The binder covers a mostly helical surface of a DUF86 domain-containing protein from Nocardia, where charged and polar side chains lie alongside small nonpolar and aromatic ones. It is a minibinder of 63 residues in three helices. Every structure and every change in binding described here comes from computation, not experiment.

Target sequence: MKQREERYLADIVLAAYQIATYLRDISRADFATDRLRQDAVVRQLEIIGEASSALSDATRADHPDIPWRDVRGMRNRLAHAYFDIDVELVYDTATRSAPDIAEAVFAIVAELHPAEVERILANKPAWLD

Starting binder: MSSNEKMNESLEKIKEAVAEEDPEKLREATEEYMEAMKEEGMSDEEIADFAAAAEAKIEKLEQ

Predicted structure:
């Protein structure tokens, strides 16, 4: 039970790290014309939303400083991408919201699930320090 | 089946319907996704925005 929740928390952080990797040195203008990169970022934002929804209500209630409704909505915020991608929304979510959420969720993992910390840090991009 | 699992399944169906350019399949998949959005507690505004985008795509495919 708790071990599954620690993996969901780790998945959120790891997906945000992957987004940071995909967007390293990528301008808004470059992103807007790179469909492959857009799709890759959208997929990671889906993972963040899915993992956030898999957490228990109790876990989310214990950390009200995280805007869980917005985090869970990341998958839906980007559902439009399958119809007509909103590149500006994707880029803004990926460069602003995702890093802030990753930092906050990592703090939860470090406090409550130290066994996952080593795995997460092994995948942290070096330039994010 | 949880609302989270329903969203994942219907999302995959949405992707397939768009790739196949199949508006009937897309309509069914988006209706399933919106039902899961309601179960997940998404706001009426979020669901309406999704529905409008889905309908615009469906109408384009039906032309």
């Amino acid at each position: 039970m708790k071990q599954r929740e620690e993996r969901y928390l780790a998945d959120i952080v790891l997906a945000a790290y992957q987004i940071a990797t995909y967007l390293r040195d990528i301008s808004r203008a470059d992103f807007a014309t790179d469909r492959l990169r857009q799709d890759a970022v959208v997929r990671q934002l889906e993972i963040i939303g899915e993992a956030s929804s898999a957490l228990s209500d109790a876990t989310r209630a214990d950390h009200p400083d995280i805007p869980w409704r917005d985090v869970r909505g990341m998958r839906n915020r980007l559902a439009h991408a399958y119809f007509d991608i909103d590149v500006e929304l994707v880029y803004d979510t990926a460069t602003r919201s995702a890093p802030d959420i990753a930092e906050a969720v990592f703090a939860i993992v470090a406090e409550l699930h130290p066994a996952e910390v080593e795995r997460i840090l092994a995948n942290k991009p070096a330039w994010l320090d | 089946m949880s609302s989270n699992e329903k969203m994942n399944e219907s999302l995959e169906k949405i992707k397939e319907a768009v790739a196949e350019e199949d508006p009937e399949k897309l309509r069914e998949a988006t209706e399933e996704y919106m039902e899961a959005m309601k179960e997940e507690g998404m706001s009426d505004e979020e669901i309406a925005d999704f529905a409008a985008a889905a309908e615009a795509k469906i109408e384009k495919l039906e032309q």

Each mutant is made from, and compared with, the parent: the best design up to that point. All edits are in the binder.

## Arginine at 14

What does I14R do in the first helix? The mutant ranks worse and is set aside. Ile14 rests against the target's Phe83, whereas the arginine mutant cannot be placed reliably. A charged side chain probably suits that aromatic ring less well than a compact hydrocarbon does.

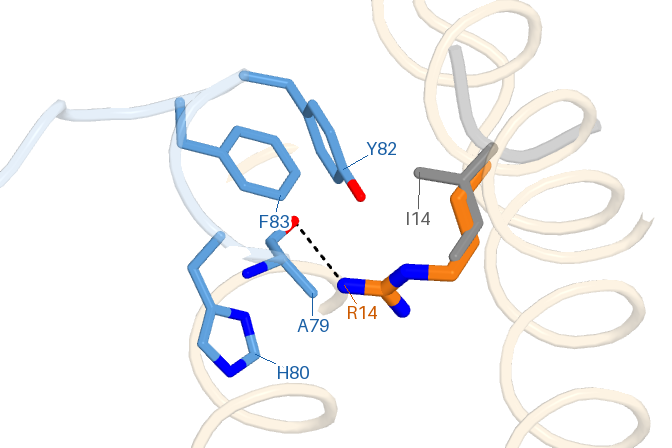
I14R near target Tyr82 and Phe83, with the old side chain gray, the new one orange and target residues blue. Throughout, dashed lines are the polar contacts of just the one model drawn; only those that persist from model to model count as bonds in the text.

## Histidine at 12

How does E12H fare, in the same helix? It scores above the parent and takes its place. Glu12 has no lasting contact, but His12 lies against target Glu50 and hydrogen-bonds to it, while the binder's Asn8 switches from Glu50 to target Ser53. Replacing an acid with a hydrogen-bond donor beside another acid plausibly explains the gain.

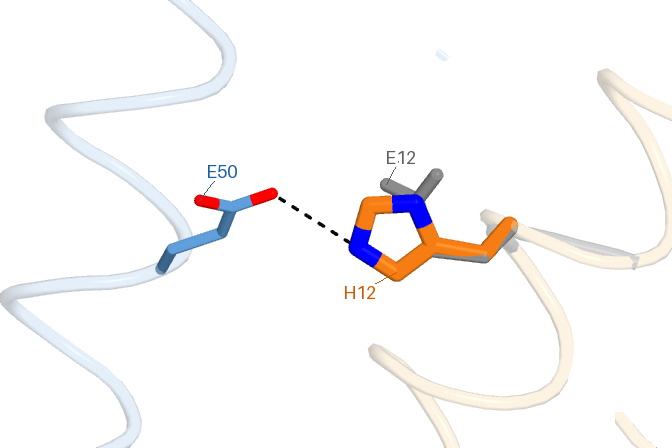
E12H beside target Glu50, with the old binder laid onto the new pose.

## Glycine at 49, valine at 50

What follows from D49G and F50V in the third helix? The pair is predicted to be advantageous, and both edits are carried forward. Position 49 only grazes target His80, before and after. Val50 keeps the phenylalanine's contacts with target His80 and Phe83 but gives up Ala79, and the binder's Tyr33 gains a hydrogen bond to target Asn76. A smaller side chain may let the helices settle closer, though neither edit can be credited alone.

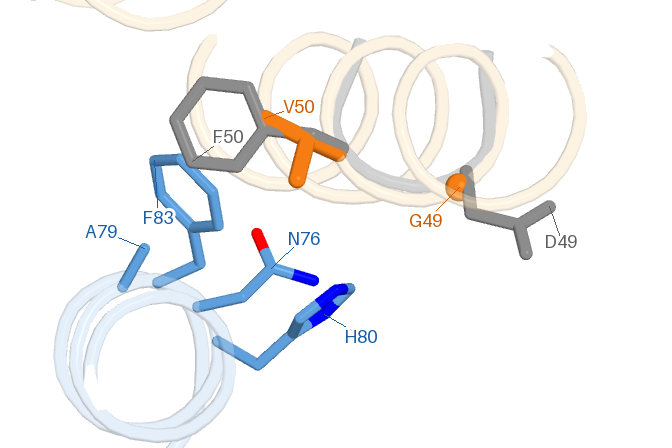
F50V and D49G with target Asn76, Ala79, His80 and Phe83.

## Arginine at 46

What about E46R, also in the third helix? This mutant ranks far worse and is dropped. The binder's Glu46 hardly reaches target Asn76, yet the edit leaves no dependable model of the complex. Direct contacts do not explain this; repulsion from nearby target Arg69 and Arg72 is one possibility.

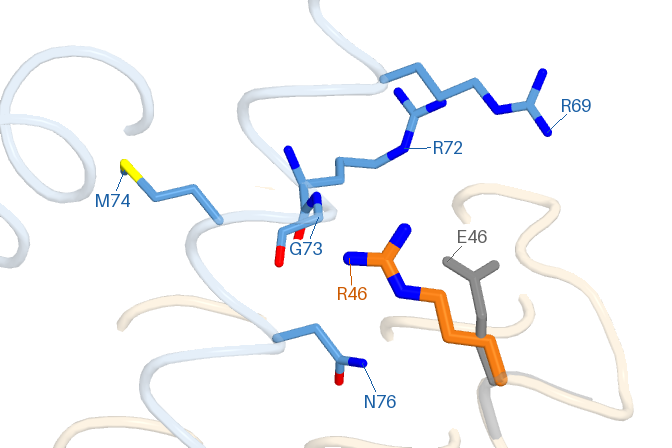
E46R, laid onto the parent's pose, near target Arg69, Arg72 and Asn76.

## Arginine at 15

How does K15R compare, back in the first helix? It scores far below the parent, which stays. Lys15 forms a salt bridge with the target's Glu46 and leans on Tyr82; Arg15 keeps only the Tyr82 contact. The charge is unchanged, so the broader tip of arginine probably fits this spot poorly.

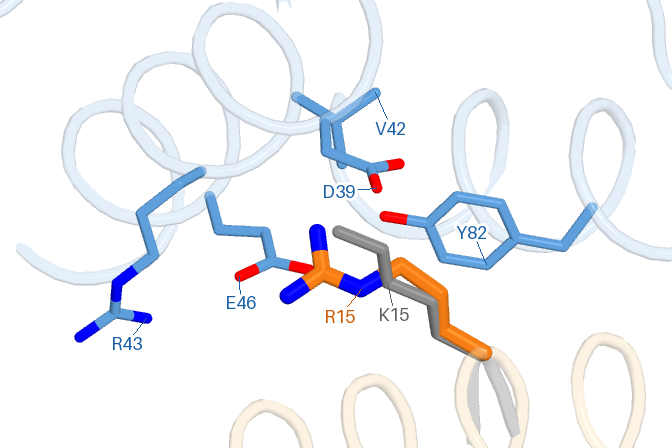
K15R with target Arg43, Glu46 and Tyr82, the old binder laid onto the new pose.

## Aspartate at 33

What happens with Y33D in the second helix? It is expected to be a much weaker binder and is discarded. Tyr33 covers target Ala79 and hydrogen-bonds to Asn76 and to the backbone of Arg75 and Asn76. Asp33 trades all this for a salt bridge to Arg75, and the binder's Asn4 and Asn8 lose hydrogen bonds too. An ion pair seems a poor substitute for a well-seated ring.

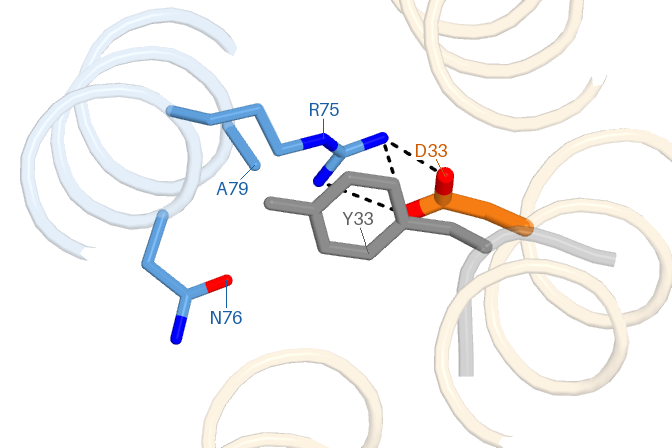
Y33D with target Arg75, Asn76 and Ala79.

## Aspartate at 40, methionine at 57

Where do E40D and K57M leave the design? Together they are predicted to be very damaging, so neither is kept. Glu40, in the second helix, forms salt bridges with target Arg60 and Arg72, while Lys57, in the third, lies against target Phe83. The mutant has no trustworthy placement. Aspartate may be too short to reach, but the methionine could equally be responsible.

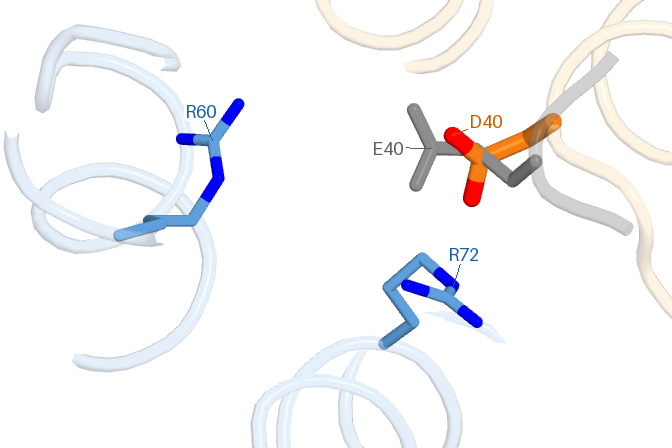
E40D with target Arg60 and Arg72.

## Threonine at 11, leucine at 46

What is the effect of L11T with E46L? The mutant ranks far worse, leaving the parent unchanged. Leu11 nestles among target Arg75, Leu78, Ala79 and Tyr82, while the binder's Glu46 is peripheral. No reliable complex emerges. Small, polar threonine would probably fill leucine's place badly, although losing the acid at 46 may also matter.

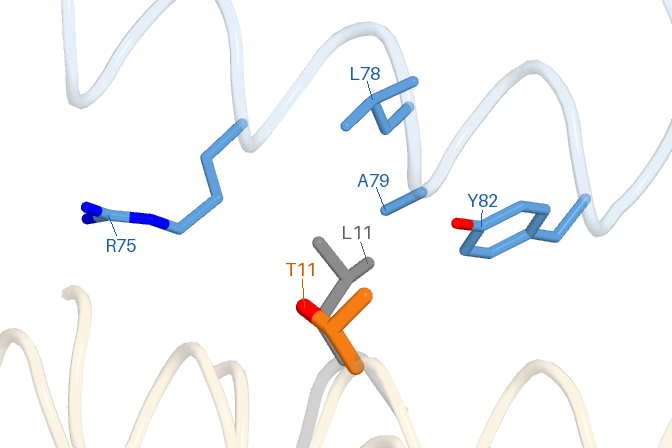
L11T, laid onto the parent's pose, among target Arg75, Leu78, Ala79 and Tyr82.

## Arginine at 46, threonine at 57

How does E46R behave alongside K57T? The pair scores far below the parent and goes no further. Again the binder's position is uncertain, so we cannot tell whether Thr57 preserves the lysine's contact with target Phe83. Since E46R alone also ranks far worse, this says little about threonine.

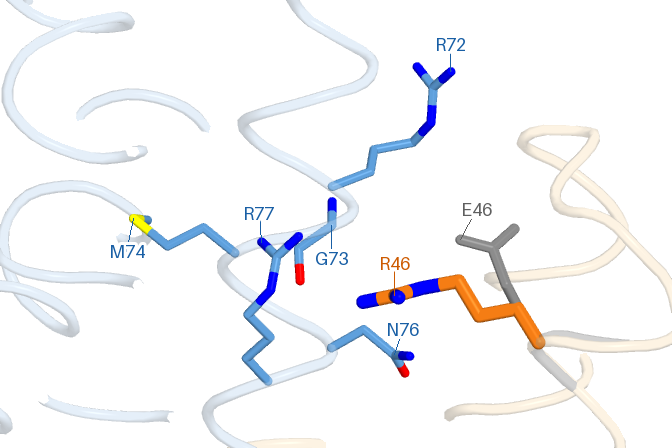
E46R, laid onto the parent's pose, near target Arg72, Asn76 and Arg77.

## Methionine at 8

What does N8M bring to the first helix? This mutant is expected to be a stronger binder and becomes the parent. Asn8 touches target Glu50 and hydrogen-bonds to Ser53. Met8 gives up that bond but touches both residues, and reaches Gly49 and Arg75 as well. Glycine has no side chain, so a long, flexible, nonpolar residue can probably fill the space above it.

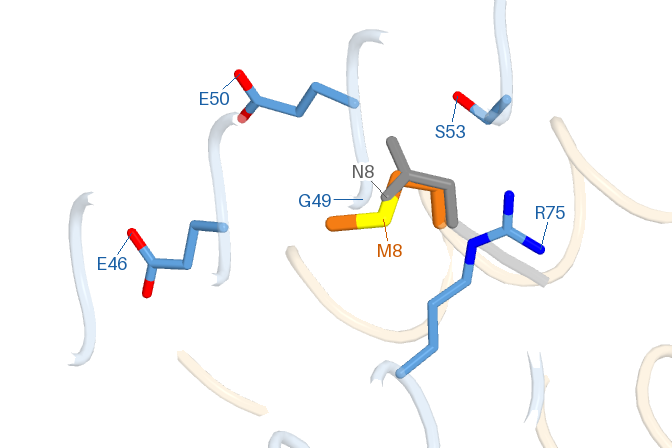
N8M with target Gly49, Glu50, Ser53 and Arg75.

## Arginine at 33

How does Y33R turn out? It is predicted to be very damaging and is not retained. Tyr33 sits over target Ala79 and hydrogen-bonds around Arg75 and Asn76, whereas the mutant cannot be positioned with confidence. Both charges have now fared badly here, suggesting that the site prefers a neutral ring.

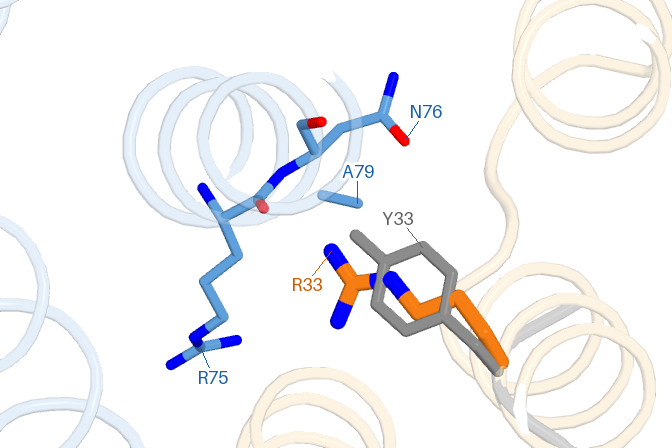
Y33R, laid onto the parent's pose, with target Arg75, Asn76 and Ala79.

## Arginine at 4, serine at 53

What comes of N4R with A53S? The mutant ranks worse, and the parent stands. At the start of the first helix, Arg4 exchanges the asparagine's hydrogen bond to target Arg75 for one to the Leu55 backbone and a salt bridge with Asp57, but comes close to positive Arg60. The binder's new Ser53 still touches target Phe83 and adds a hydrogen bond to His80. Meanwhile, the binder's Tyr33 loses its bonds to the target backbone. The new polar contacts may not repay those lost.

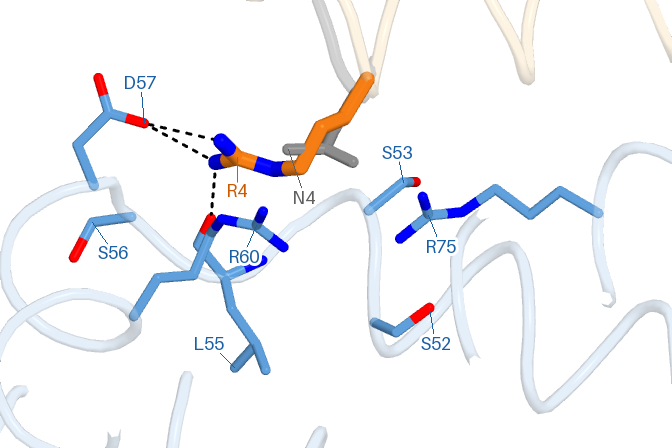
N4R with target Leu55, Asp57, Arg60 and Arg75.

## Arginine at 4, phenylalanine at 33

And what if N4R comes with Y33F? This mutant scores above the parent, and both edits are carried forward. Arg4 makes the same contacts as in the previous mutant. Phe33, lacking the hydroxyl, loses the tyrosine's hydrogen bonds but lies against target Asn76 and Ala79, so the ring appears to matter more than those bonds. The binder's Glu40 also loses its salt bridge with target Arg72. Neither edit is tested alone, so the credit cannot be divided.

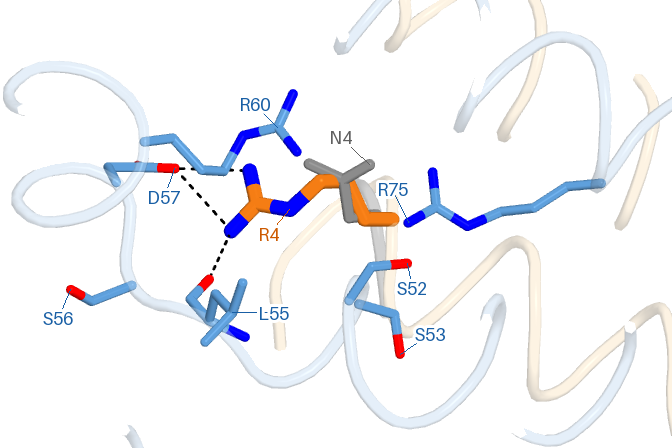
N4R with target Ser53, Leu55, Asp57 and Arg60.

## Phenylalanine at 54

What does A54F do in the third helix? It ranks far worse and is left behind. Ala54 is one of several binder residues surrounding target Phe83, and the mutant yields no credible arrangement. There is probably no room for a ring where a methyl group sat.

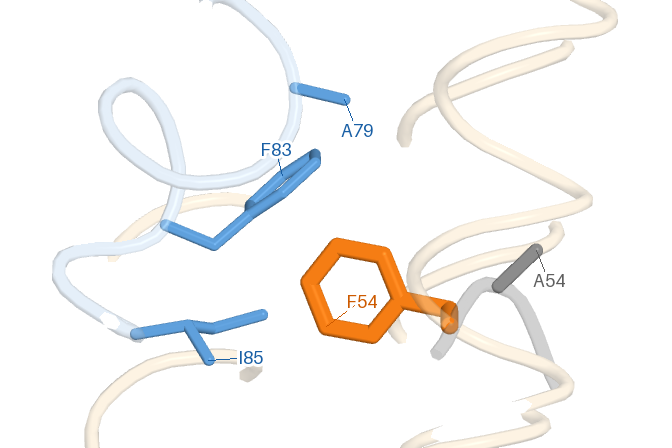
A54F with target Ala79, Phe83 and Ile85.

## Glycine at 26, tyrosine at 33

How do L26G and F33Y fare in the second helix? The mutant is expected to be a much weaker binder, and both edits are dropped. Leu26 touches target Phe83, and Phe33 touches target Asn76 and Ala79; the mutant's contacts cannot be established. Tyrosine served in earlier parents, so suspicion falls on glycine, which removes a nonpolar side chain and may loosen the helix, but this remains unproven.

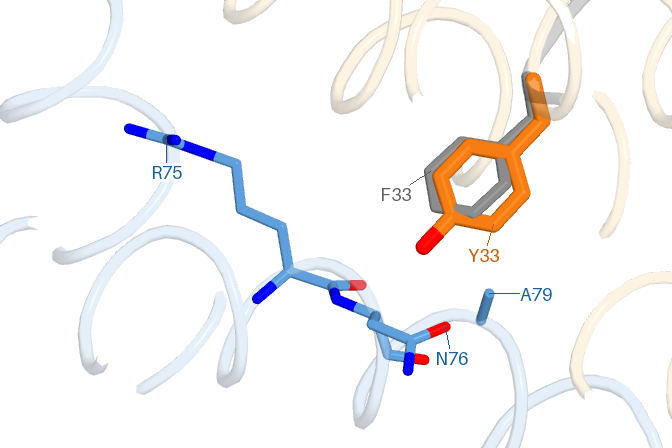
F33Y, laid onto the parent's pose, with target Arg75, Asn76 and Ala79.

## Asparagine at 4, isoleucine at 11

What changes with R4N and L11I? The pair is predicted to be tolerated, ranking about level with the parent, which is retained. Asn4 gives up the salt bridge to target Asp57 and regains its hydrogen bond to Arg75. Ile11 keeps target Leu78 and Tyr82 while trading Ala79 for Arg75. Both positions seem to allow some choice, although opposite effects could be cancelling.

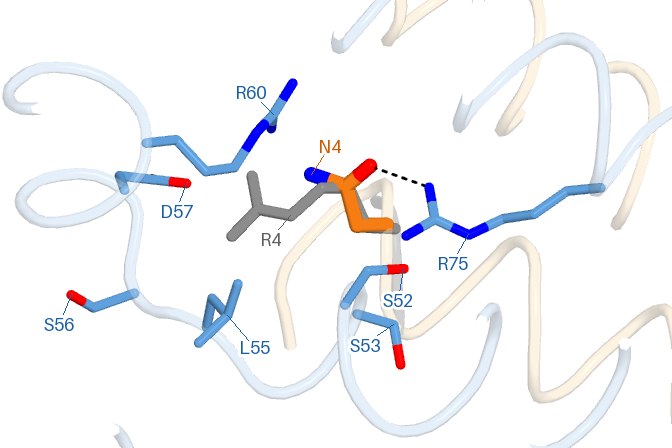
R4N with target Ser53, Asp57, Arg60 and Arg75.

## Threonine at 8

What is the outcome of M8T? It scores far below the parent, so methionine stays. Thr8 touches target Glu50 and hydrogen-bonds to Ser53, much as asparagine did, but loses the methionine's contacts with Gly49 and Arg75. Both short polar residues trail methionine, suggesting that coverage counts for more here than a hydrogen bond.

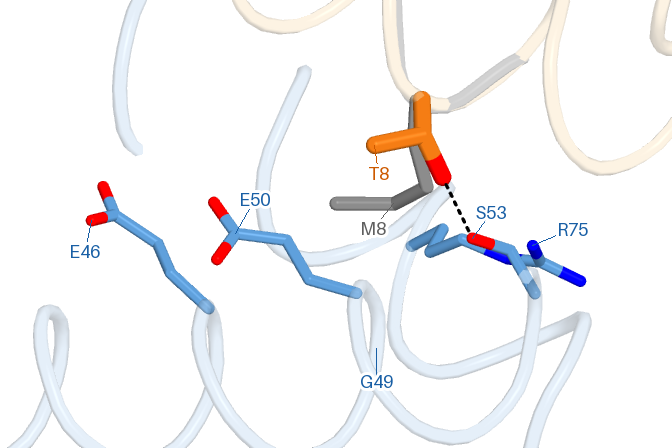
M8T with target Gly49, Glu50, Ser53 and Arg75.

## Tryptophan at 33

Where does F33W rank? It ranks far worse and is not adopted. Trp33 keeps the phenylalanine's contacts with target Asn76 and Ala79 and adds Arg75, while the binder's Glu5 and Glu40 stop resting against target Ser53 and Arg72, respectively. The larger ring may nudge the helices out of place, though these small changes hardly explain so large a drop.

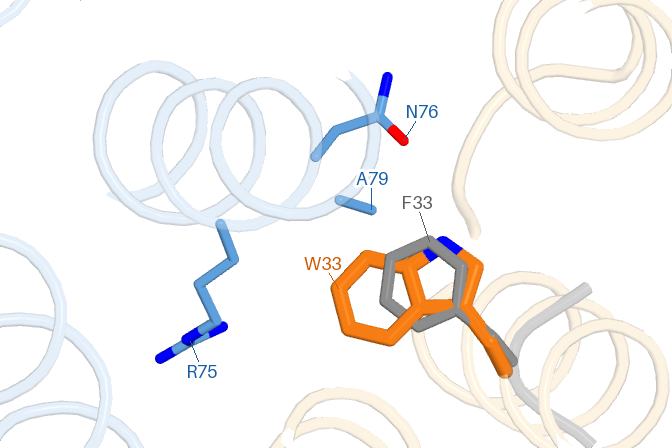
F33W with target Arg75, Asn76 and Ala79.

## The design and its target

The best design overall carries N4R, N8M, E12H, Y33F, D49G and F50V. It ranks far better than the start, and its interface is predicted with confidence.

Final binder: MSSREKMMESLHKIKEAVAEEDPEKLREATEEFMEAMKEEGMSDEEIAGVAAAAEAKIEKLEQ

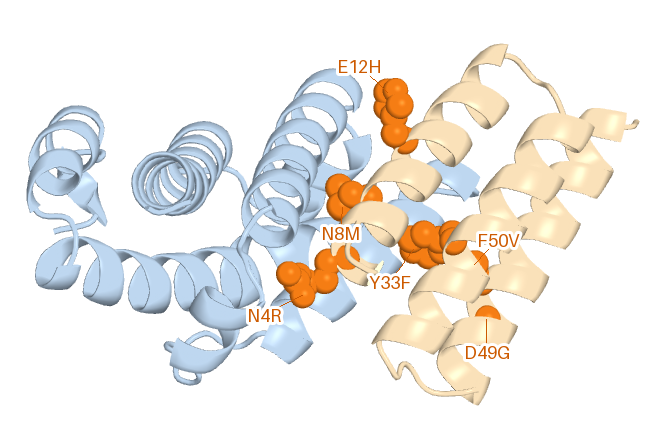
The whole final complex, with the target pale blue, the binder pale orange and side chains that differ from the start as orange spheres.

The predictions favor a nonpolar center fitted closely to the target's shape. Target Phe83 is surrounded by the binder's Ile14, Leu26, Val50, Ala53, Ala54 and Lys57, with a hydrophobic residue preferred at 14 and a small one at 54. Binder position 11 suits leucine, or perhaps isoleucine, against target Leu78 and Tyr82. Position 33 favors a neutral, single aromatic ring over target Asn76 and Ala79, and position 8 a long nonpolar side chain across target Gly49 and Ser53.

Around that center, the predictions favor lysine at binder position 15, paired with target Glu46, and histidine over glutamate at 12, although His12 makes no steady contact in the final model. Position 4 appears to accept arginine or asparagine. The binder's Glu40, against target Arg72, and its own Glu46 are best left alone, though the evidence for Glu40 comes from a paired edit.

The changes to avoid in the binder, by these predictions, are arginine at 14, 15 or 46, either charge or tryptophan at 33, a bulky ring at 54, and short polar side chains at 8.